The starting design was a 66-residue minibinder with three helices, set against a mostly helical surface of the type IV secretion system putative lipoprotein VirB7 from Croceimicrobium. All structures and effects on binding described here were predicted by computer, not measured.

Target sequence, possibly a single domain: MMRKSLFVLGLIATLSACQGGMSDAQERQESIQALESQMRKQEQLDTALASSMIEAYANYIEAYPKDSLAPFYQKKIAEMHRAYPGHELQTIEAYEKLIDTYTYHQEAPKALMSLALYYEEIQERDKALLTYKEFVRKFPSHSLANQARQLMDLLSEEKSDVELVQEWMQKAKQGKQEGDSLTNSVN

Starting binder: MSDEELEPPMSPEELEAAFRKLAEQLDIPPEAVLAMIESDDPATQEVIRRLRLRYMAKRLISSDRQ

The predicted pose of the binder on its target:
Amino acid sequence: MMRKSLFVLGLIATLSACQGGMSDAQERQESIQALESQMRKQEQLDTALASSMIEAYANYIEAYPKDSLAPFYQKKIAEMHRAYPGHELQTIEAYEKLIDTYTYHQEAPKALMSLALYYEEIQERDKALLTYKEFVRKFPSHSLANQARQLMDLLSEEKSDVELVQEWMQKAKQGKQEGDSLTNSVN
Amino acid sequence: MSDEELEPPMSPEELEAAFRKLAEQLDIPPEAVLAMIESDDPATQEVIRRLRLRYMAKRLISSDRQ
Repeated sequence: MMRKSLFVLGLIATLSACQGGMSDAQERQESIQALESQMRKQEQLDTALASSMIEAYANYIEAYPKDSLAPFYQKKIAEMHRAYPGHELQTIEAYEKLIDTYTYHQEAPKALMSLALYYEEIQERDKALLTYKEFVRKFPSHSLANQARQLMDLLSEEKSDVELVQEWMQKAKQGKQEGDSLTNSVN
Repeated sequence: MSDEELEPPMSPEELEAAFRKLAEQLDIPPEAVLAMIESDDPATQEVIRRLRLRYMAKRLISSDRQ
């Protein structure tokens, strides 16, 4: 015959656990939110605060790698590094970790596209092209796939952005020199 | 005239900002930016098209940010 007192003791223990306050994960999330709020109030990039935020994100992911927030925190690590000149390797590695660790998460295609755009930003044209090709191969039906195809085709063009700007500058310089020469000739 | 895109294009202010970033990254004099934007030169128009394409991609990546 089972005793009702065992169920009551079990229920009391469960209620006490529920009344024990926030979980460790929730406490870390609130600490992260406080750091994020402090960063938004900054007029200039605060490197000490940024380092603390990156550490807090990384510690959360290590403790809770399967939590629904972990891919979003990994994205924030990549974006924090991206804001710093000289953090190119850390930026690339952070995006790659998101893509490789959270492959089936909705943030993985966005991170791969962000990585391709980042390679363009740092003048790594060949790597950008390869990364757009990888996007189209891995995610051909994703809503960003059309943009990836268009950007891939753009990078396959004969002339880079640099070459186009230099071409315009050379034309403007030649037109100015020819105009000056004609004026001087009359004089 | 109908717009060829579902989303509105870059504002003139956003386009100028993107050109200034490009000029800075390529060691191009920043004072040349307005002349480049206002030029009818095919090279400049191609750069504008490329900047608009990248802008669209960035906007779509950020459309559901938390």

The binder's second helix and flanking loops gathered around target Val165, Trp168 and Met169. Its third helix ran from target Leu164 toward Met113 and Leu144. Along the way, binder Arg50 and Arg54 formed salt bridges to target Asp161, and Arg54 also paired with target Glu120. Each variant was built on the best design so far, called the reference, and compared with it.

The bottom line on p.Pro29Lys + p.Asp41Pro + p.Arg50Leu was much poorer predicted binding. The binder could not be placed reliably, so only the old contacts offered clues. Binder Asp41 had paired with target Lys171, and Arg50 had held target Asp161 and the Lys159 backbone. Neither proline nor leucine could supply those polar side-chain bonds.

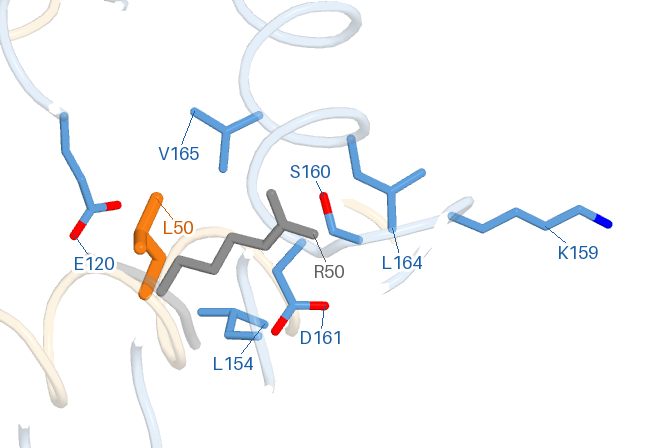
The p.Arg50Leu edit near target Lys159 and Asp161, with the old side chain gray, the new one orange and target residues blue. In every panel, a dashed line is a polar contact in that particular model; the text follows the consensus of the predictions, so the two can differ.

In the prediction, p.Ile28Val + p.Thr44Ala + p.Leu53Gln + p.Lys58Glu left the binder holding the target more tightly. Reversing the charge at binder position 58 created a salt bridge to target Arg82, and the small Ala44 settled against target Trp168, which threonine had only grazed. Binder position 53 shifted from target Gln150 and Leu151 to Leu154, while Val28 kept the contact with target Met169. Better charge pairing and a closer fit plausibly helped, though no edit was tested alone. This variant became the reference.

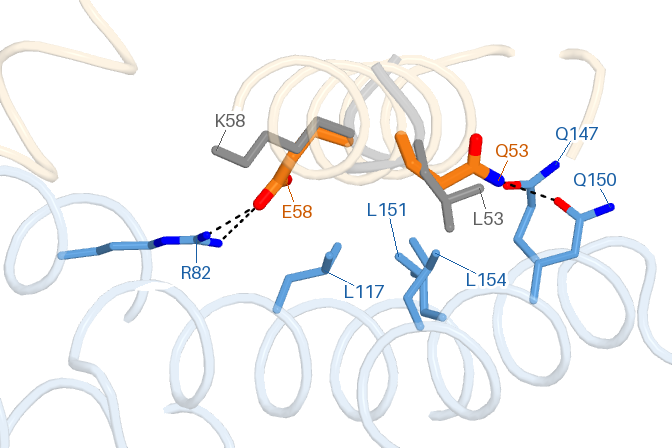
The p.Leu53Gln and p.Lys58Glu edits with target Arg82, Leu117, Leu151 and Leu154.

Next to that reference, the p.Ala44Arg + p.Arg54Ala + p.Leu60Met variant was predicted to bind far worse. Binder Ala54 gave up the salt bridges to target Glu120 and Asp161, and Arg44 lost touch with target Trp168. Binder Met60 spread across target Ser143, Leu144 and Gln147, apparently too little compensation.

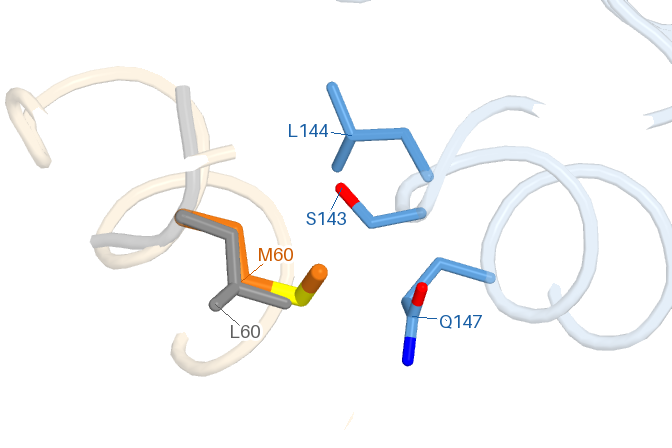
The p.Leu60Met edit with target Ser143, Leu144 and Gln147.

As modelled, p.Gln25Met + p.Ala32Leu + p.Arg54Met impaired binding. Binder Met54 still lay against target Leu117 and Glu120 but had no charge for the salt bridges. Binder Met25 lost hydrogen bonds to target Gln123 and the Glu121 backbone, while Leu32 gained contact with target Trp168 and Met169. Nonpolar packing seemed a poor exchange for those polar bonds.

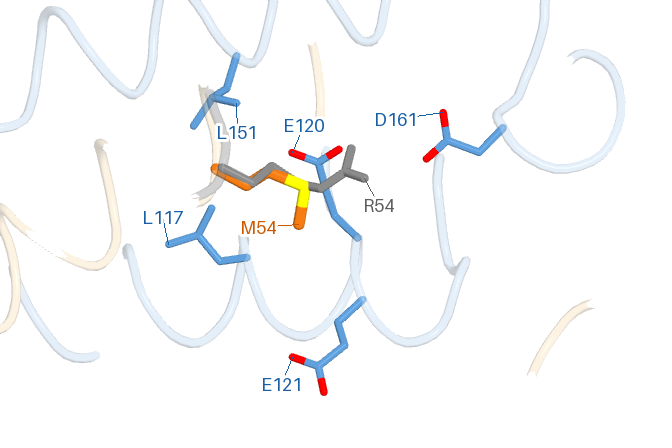
The p.Arg54Met edit with target Leu117, Glu120 and Asp161.

The p.Arg50Ala + p.Gln53Thr + p.Ala57Thr variant was expected to bind less strongly. Both new threonines reached target Leu151, and binder Thr57 added a hydrogen bond to target Gln147. Binder Ala50 escaped the nearby positive charge of target Arg125 but surrendered the bonds to target Asp161 and Lys159, which may have outweighed the gains.

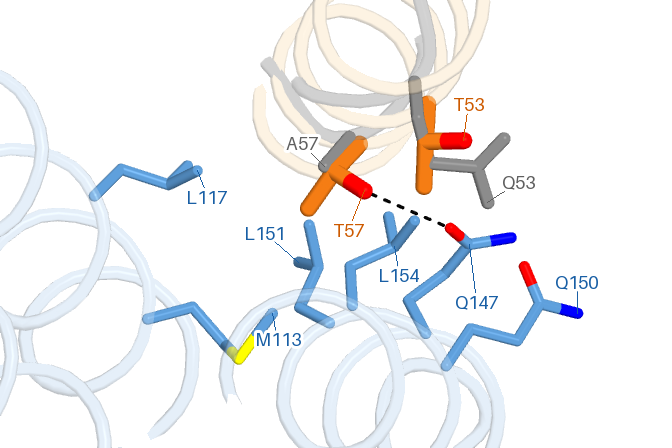
The p.Ala57Thr and p.Gln53Thr edits with target Met113, Gln147, Leu151 and Leu154.

For predicted binding, p.Lys21Tyr + p.Glu58Asp + p.Leu60Asn was strongly beneficial. Binder Tyr21 gave up lysine's salt bridge to target Glu121 but still rested on that residue, and it formed hydrogen bonds to target Gln123 and Asp161. A ring tipped with a hydroxyl can both pack and bond, which may suit this polar patch. Binder Asn60 hydrogen-bonded to target Gln147, and the shorter Asp58 kept the bridge to target Arg82. The credit belonged to the set, and all three edits passed into the new reference.

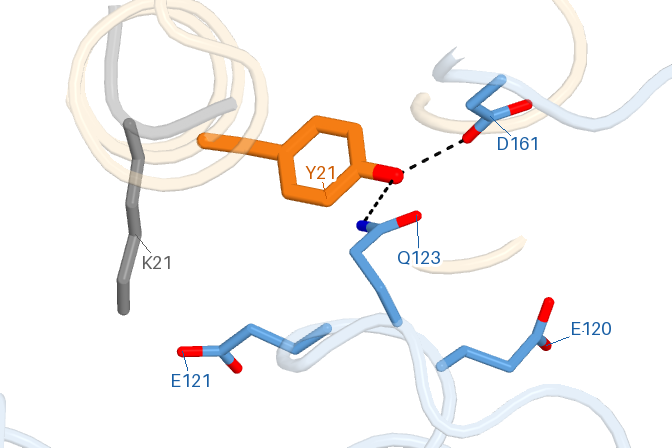
The p.Lys21Tyr edit with target Glu121, Gln123 and Asp161.

The computed verdict on p.Glu46Gln + p.Asp64Ser + p.Gln66Asp was much poorer binding. Binder Ser64 replaced a salt bridge to target Lys110 with a backbone hydrogen bond, and Tyr21 lost its contacts with target Glu121 and Gln123. New contacts from binder Gln46 to target Glu157 and from binder Asp66 to target His142 apparently did not make up for this.

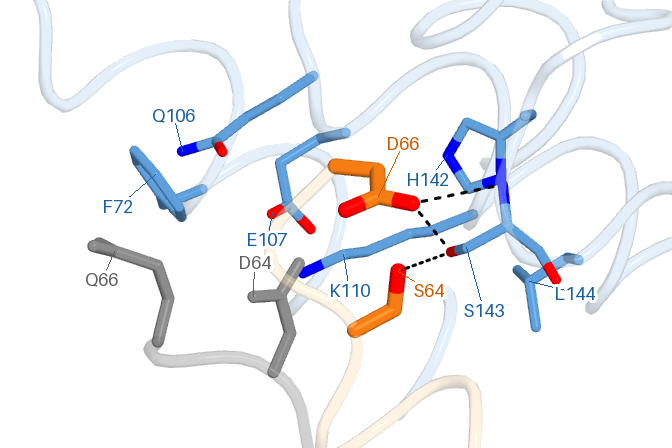
The p.Asp64Ser and p.Gln66Asp edits with target Gln106, Lys110 and His142.

By prediction, p.Ser39Thr + p.Ala43Val + p.Glu46Ile + p.Met56Gln left the binder attached far less tightly. Binder Val43 and Ile46 stayed on target Leu164, and position 56 remained peripheral. However, binder Thr39 lacked serine's hydrogen bond to target Trp168, and Tyr21 lost its bonds to target Gln123 and Asp161, a possible source of the decline.

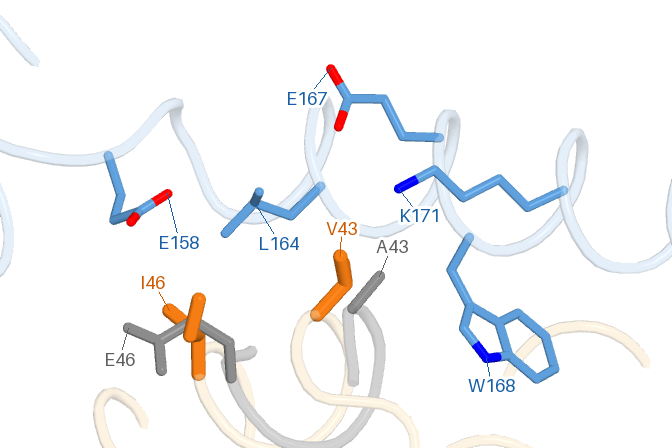
The p.Ala43Val and p.Glu46Ile edits with target Glu158, Leu164 and Trp168.

Compared with the reference, p.Tyr21Lys + p.Ala43Asp + p.Gln53Arg bound far worse in the model. Binder Lys21 recovered its salt bridge to target Glu121 at the cost of tyrosine's hydrogen bonds. Binder Asp43 paired with target Lys171 but sat near the like-charged Glu167, while binder Arg53 remained on target Leu154. The result fitted a useful role for the tyrosine without isolating it.

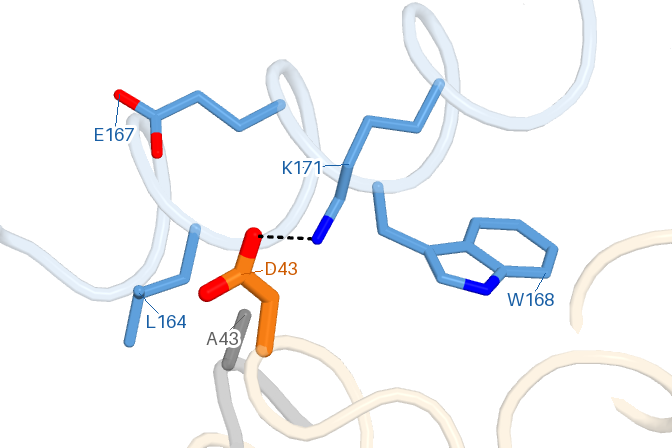
The p.Ala43Asp edit with target Leu164, Glu167 and Lys171.

Together, p.Asp41Gln + p.Val47Ala + p.Ala57Arg were predicted to impair binding severely. No dependable arrangement of the complex emerged. The edits removed the charge facing target Lys171, trimmed a side chain nestled against target Leu164 and Val165, and put a long, charged residue where alanine had met target Leu117. Any of these could have mattered.

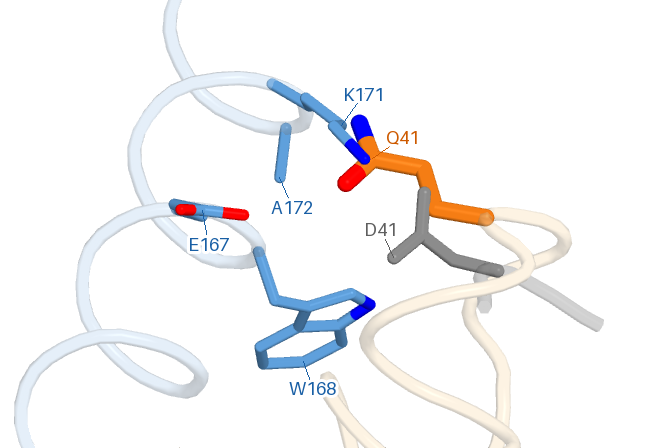
The p.Asp41Gln edit, overlaid on the reference pose, with target Trp168 and Lys171.

The p.Ser39Asp + p.Arg49His + p.Ala57Val variant was computed to bind much less strongly. The local contacts did not readily explain this: binder Asp39 kept the hydrogen bond to target Trp168, His49 met target Leu154, and Val57 traded target Leu117 for Met113, Gln147 and Leu151. Farther away, binder Tyr21 lost its packing and hydrogen bonds, suggesting a shift in how the binder sat.

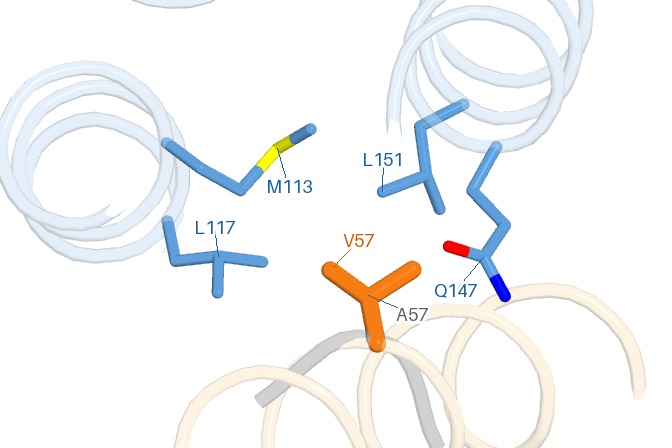
The p.Ala57Val edit with target Met113, Leu117, Gln147 and Leu151.

For modelled binding, p.Ala35His + p.Ala44Lys + p.Arg50Ala + p.Arg54Leu was highly detrimental. The binder's position was too uncertain to read new contacts. Both arginines that had held target Asp161 were gone, and two alanines beside target Trp168 had grown bulky, so lost charge pairing and crowding were both plausible causes.

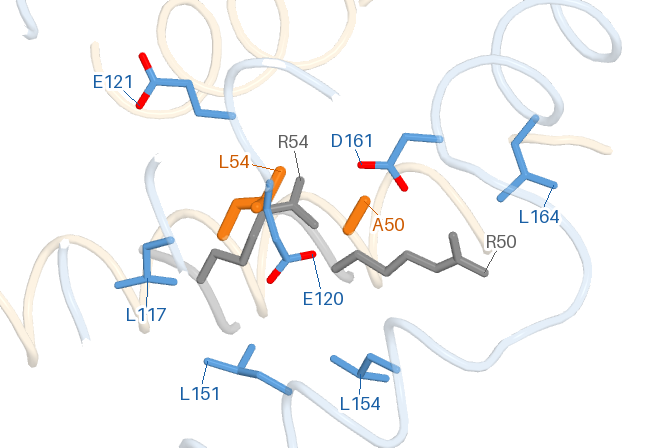
The p.Arg50Ala and p.Arg54Leu edits, overlaid on the reference pose, with target Leu117, Glu120 and Asp161.

The upshot of p.Ala44Gly + p.Glu46His + p.Arg54Leu + p.Ile61Leu was much poorer predicted binding. Binder Gly44 let go of target Trp168, Leu54 made no salt bridges, and Leu61 no longer reached target Leu144. Binder Tyr21 also lost its hold. Binder His46 bonded to the backbone of target Leu154 and Arg50 picked up target Glu120, but that rearrangement seemed insufficient.

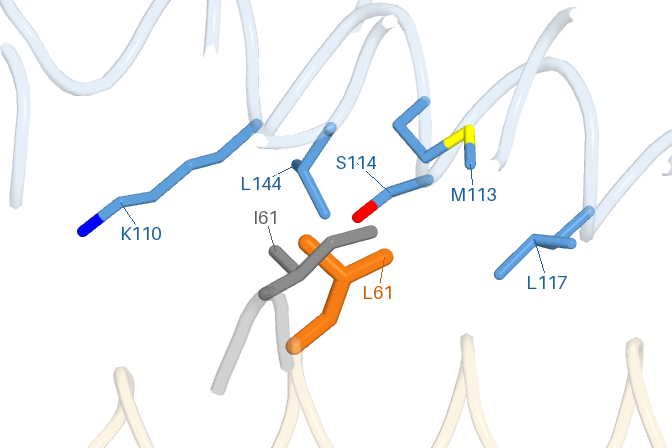
The p.Ile61Leu edit with target Lys110, Met113, Ser114 and Leu144.

In the model, p.Gln25Glu + p.Glu46Ile + p.Val47Glu left the binder gripping far less tightly. No trustworthy placement was found. Binder Gln25 had touched target Glu121, and Val47 had lain on target Asp161, Leu164 and Val165. The new glutamates may therefore have been repelled by those acids, with one also forcing a charge into a nonpolar contact.

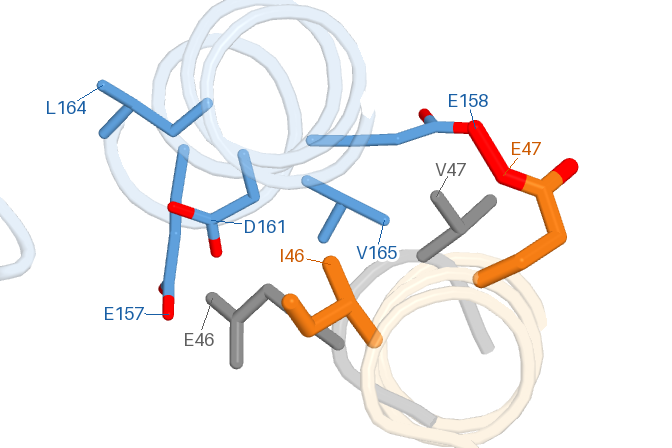
The p.Val47Glu and p.Glu46Ile edits with target Asp161, Leu164 and Val165.

Beside the reference, the p.Leu26Glu + p.Val28Phe + p.Ala43Gly + p.Gln53Ser variant was expected to bind far worse. The smaller binder Gly43 and Ser53 only brushed target Leu164 and Leu154, respectively. Binder Glu26 placed a charge against the nonpolar target Val162 and Val165, and Tyr21 lost its bond to target Asp161. These changes likely outweighed the added reach of binder Phe28 to target Gln166.

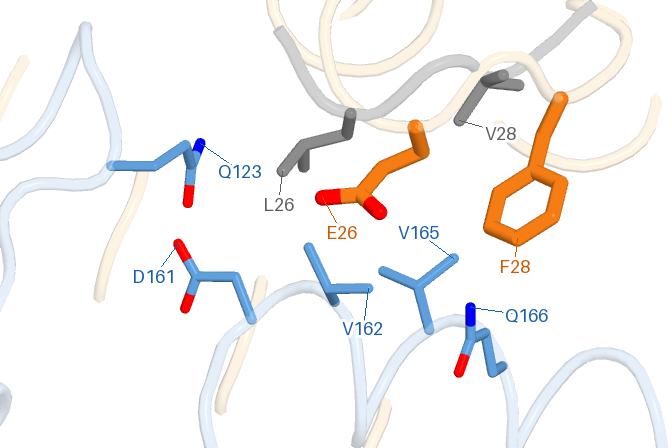
The p.Leu26Glu and p.Val28Phe edits with target Val162, Val165 and Gln166.

The best design overall was the sixth variant, predicted to bind far better than the start. Its accumulated edits were p.Lys21Tyr + p.Ile28Val + p.Thr44Ala + p.Leu53Gln + p.Lys58Asp + p.Leu60Asn, and its interface was modelled with confidence.

Final binder: MSDEELEPPMSPEELEAAFRYLAEQLDVPPEAVLAMIESDDPAAQEVIRRLRQRYMADRNISSDRQ

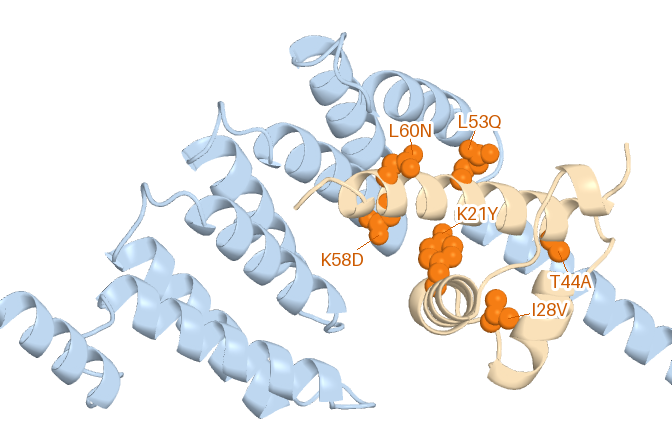
The whole final complex, with the target pale blue, the binder pale orange and side chains that differ from the start as orange spheres.

Because edits always came in groups, the target's preferences remained inferences. The predictions favored arginines at binder positions 50 and 54, facing the acidic patch of target Glu120 and Asp161, with binder Tyr21 bonding alongside. They favored acids at binder positions 41, 58 and 64, opposite target Lys171, Arg82 and Lys110, and hydrogen-bonding Ser39 and Asn60 on the binder. Around target Leu164, Val165 and Trp168, the preferred binder surface was nonpolar: Leu26, Val28, Met36 and Val47, with small alanines at 35, 43 and 44. Binder Ala57 and Ile61 covered target Leu117 and Met113. The predictions argued against removing either arginine, adding acids beside target acids or nonpolar patches, enlarging or shrinking the closely fitted alanines, and buying extra packing at the cost of established polar bonds.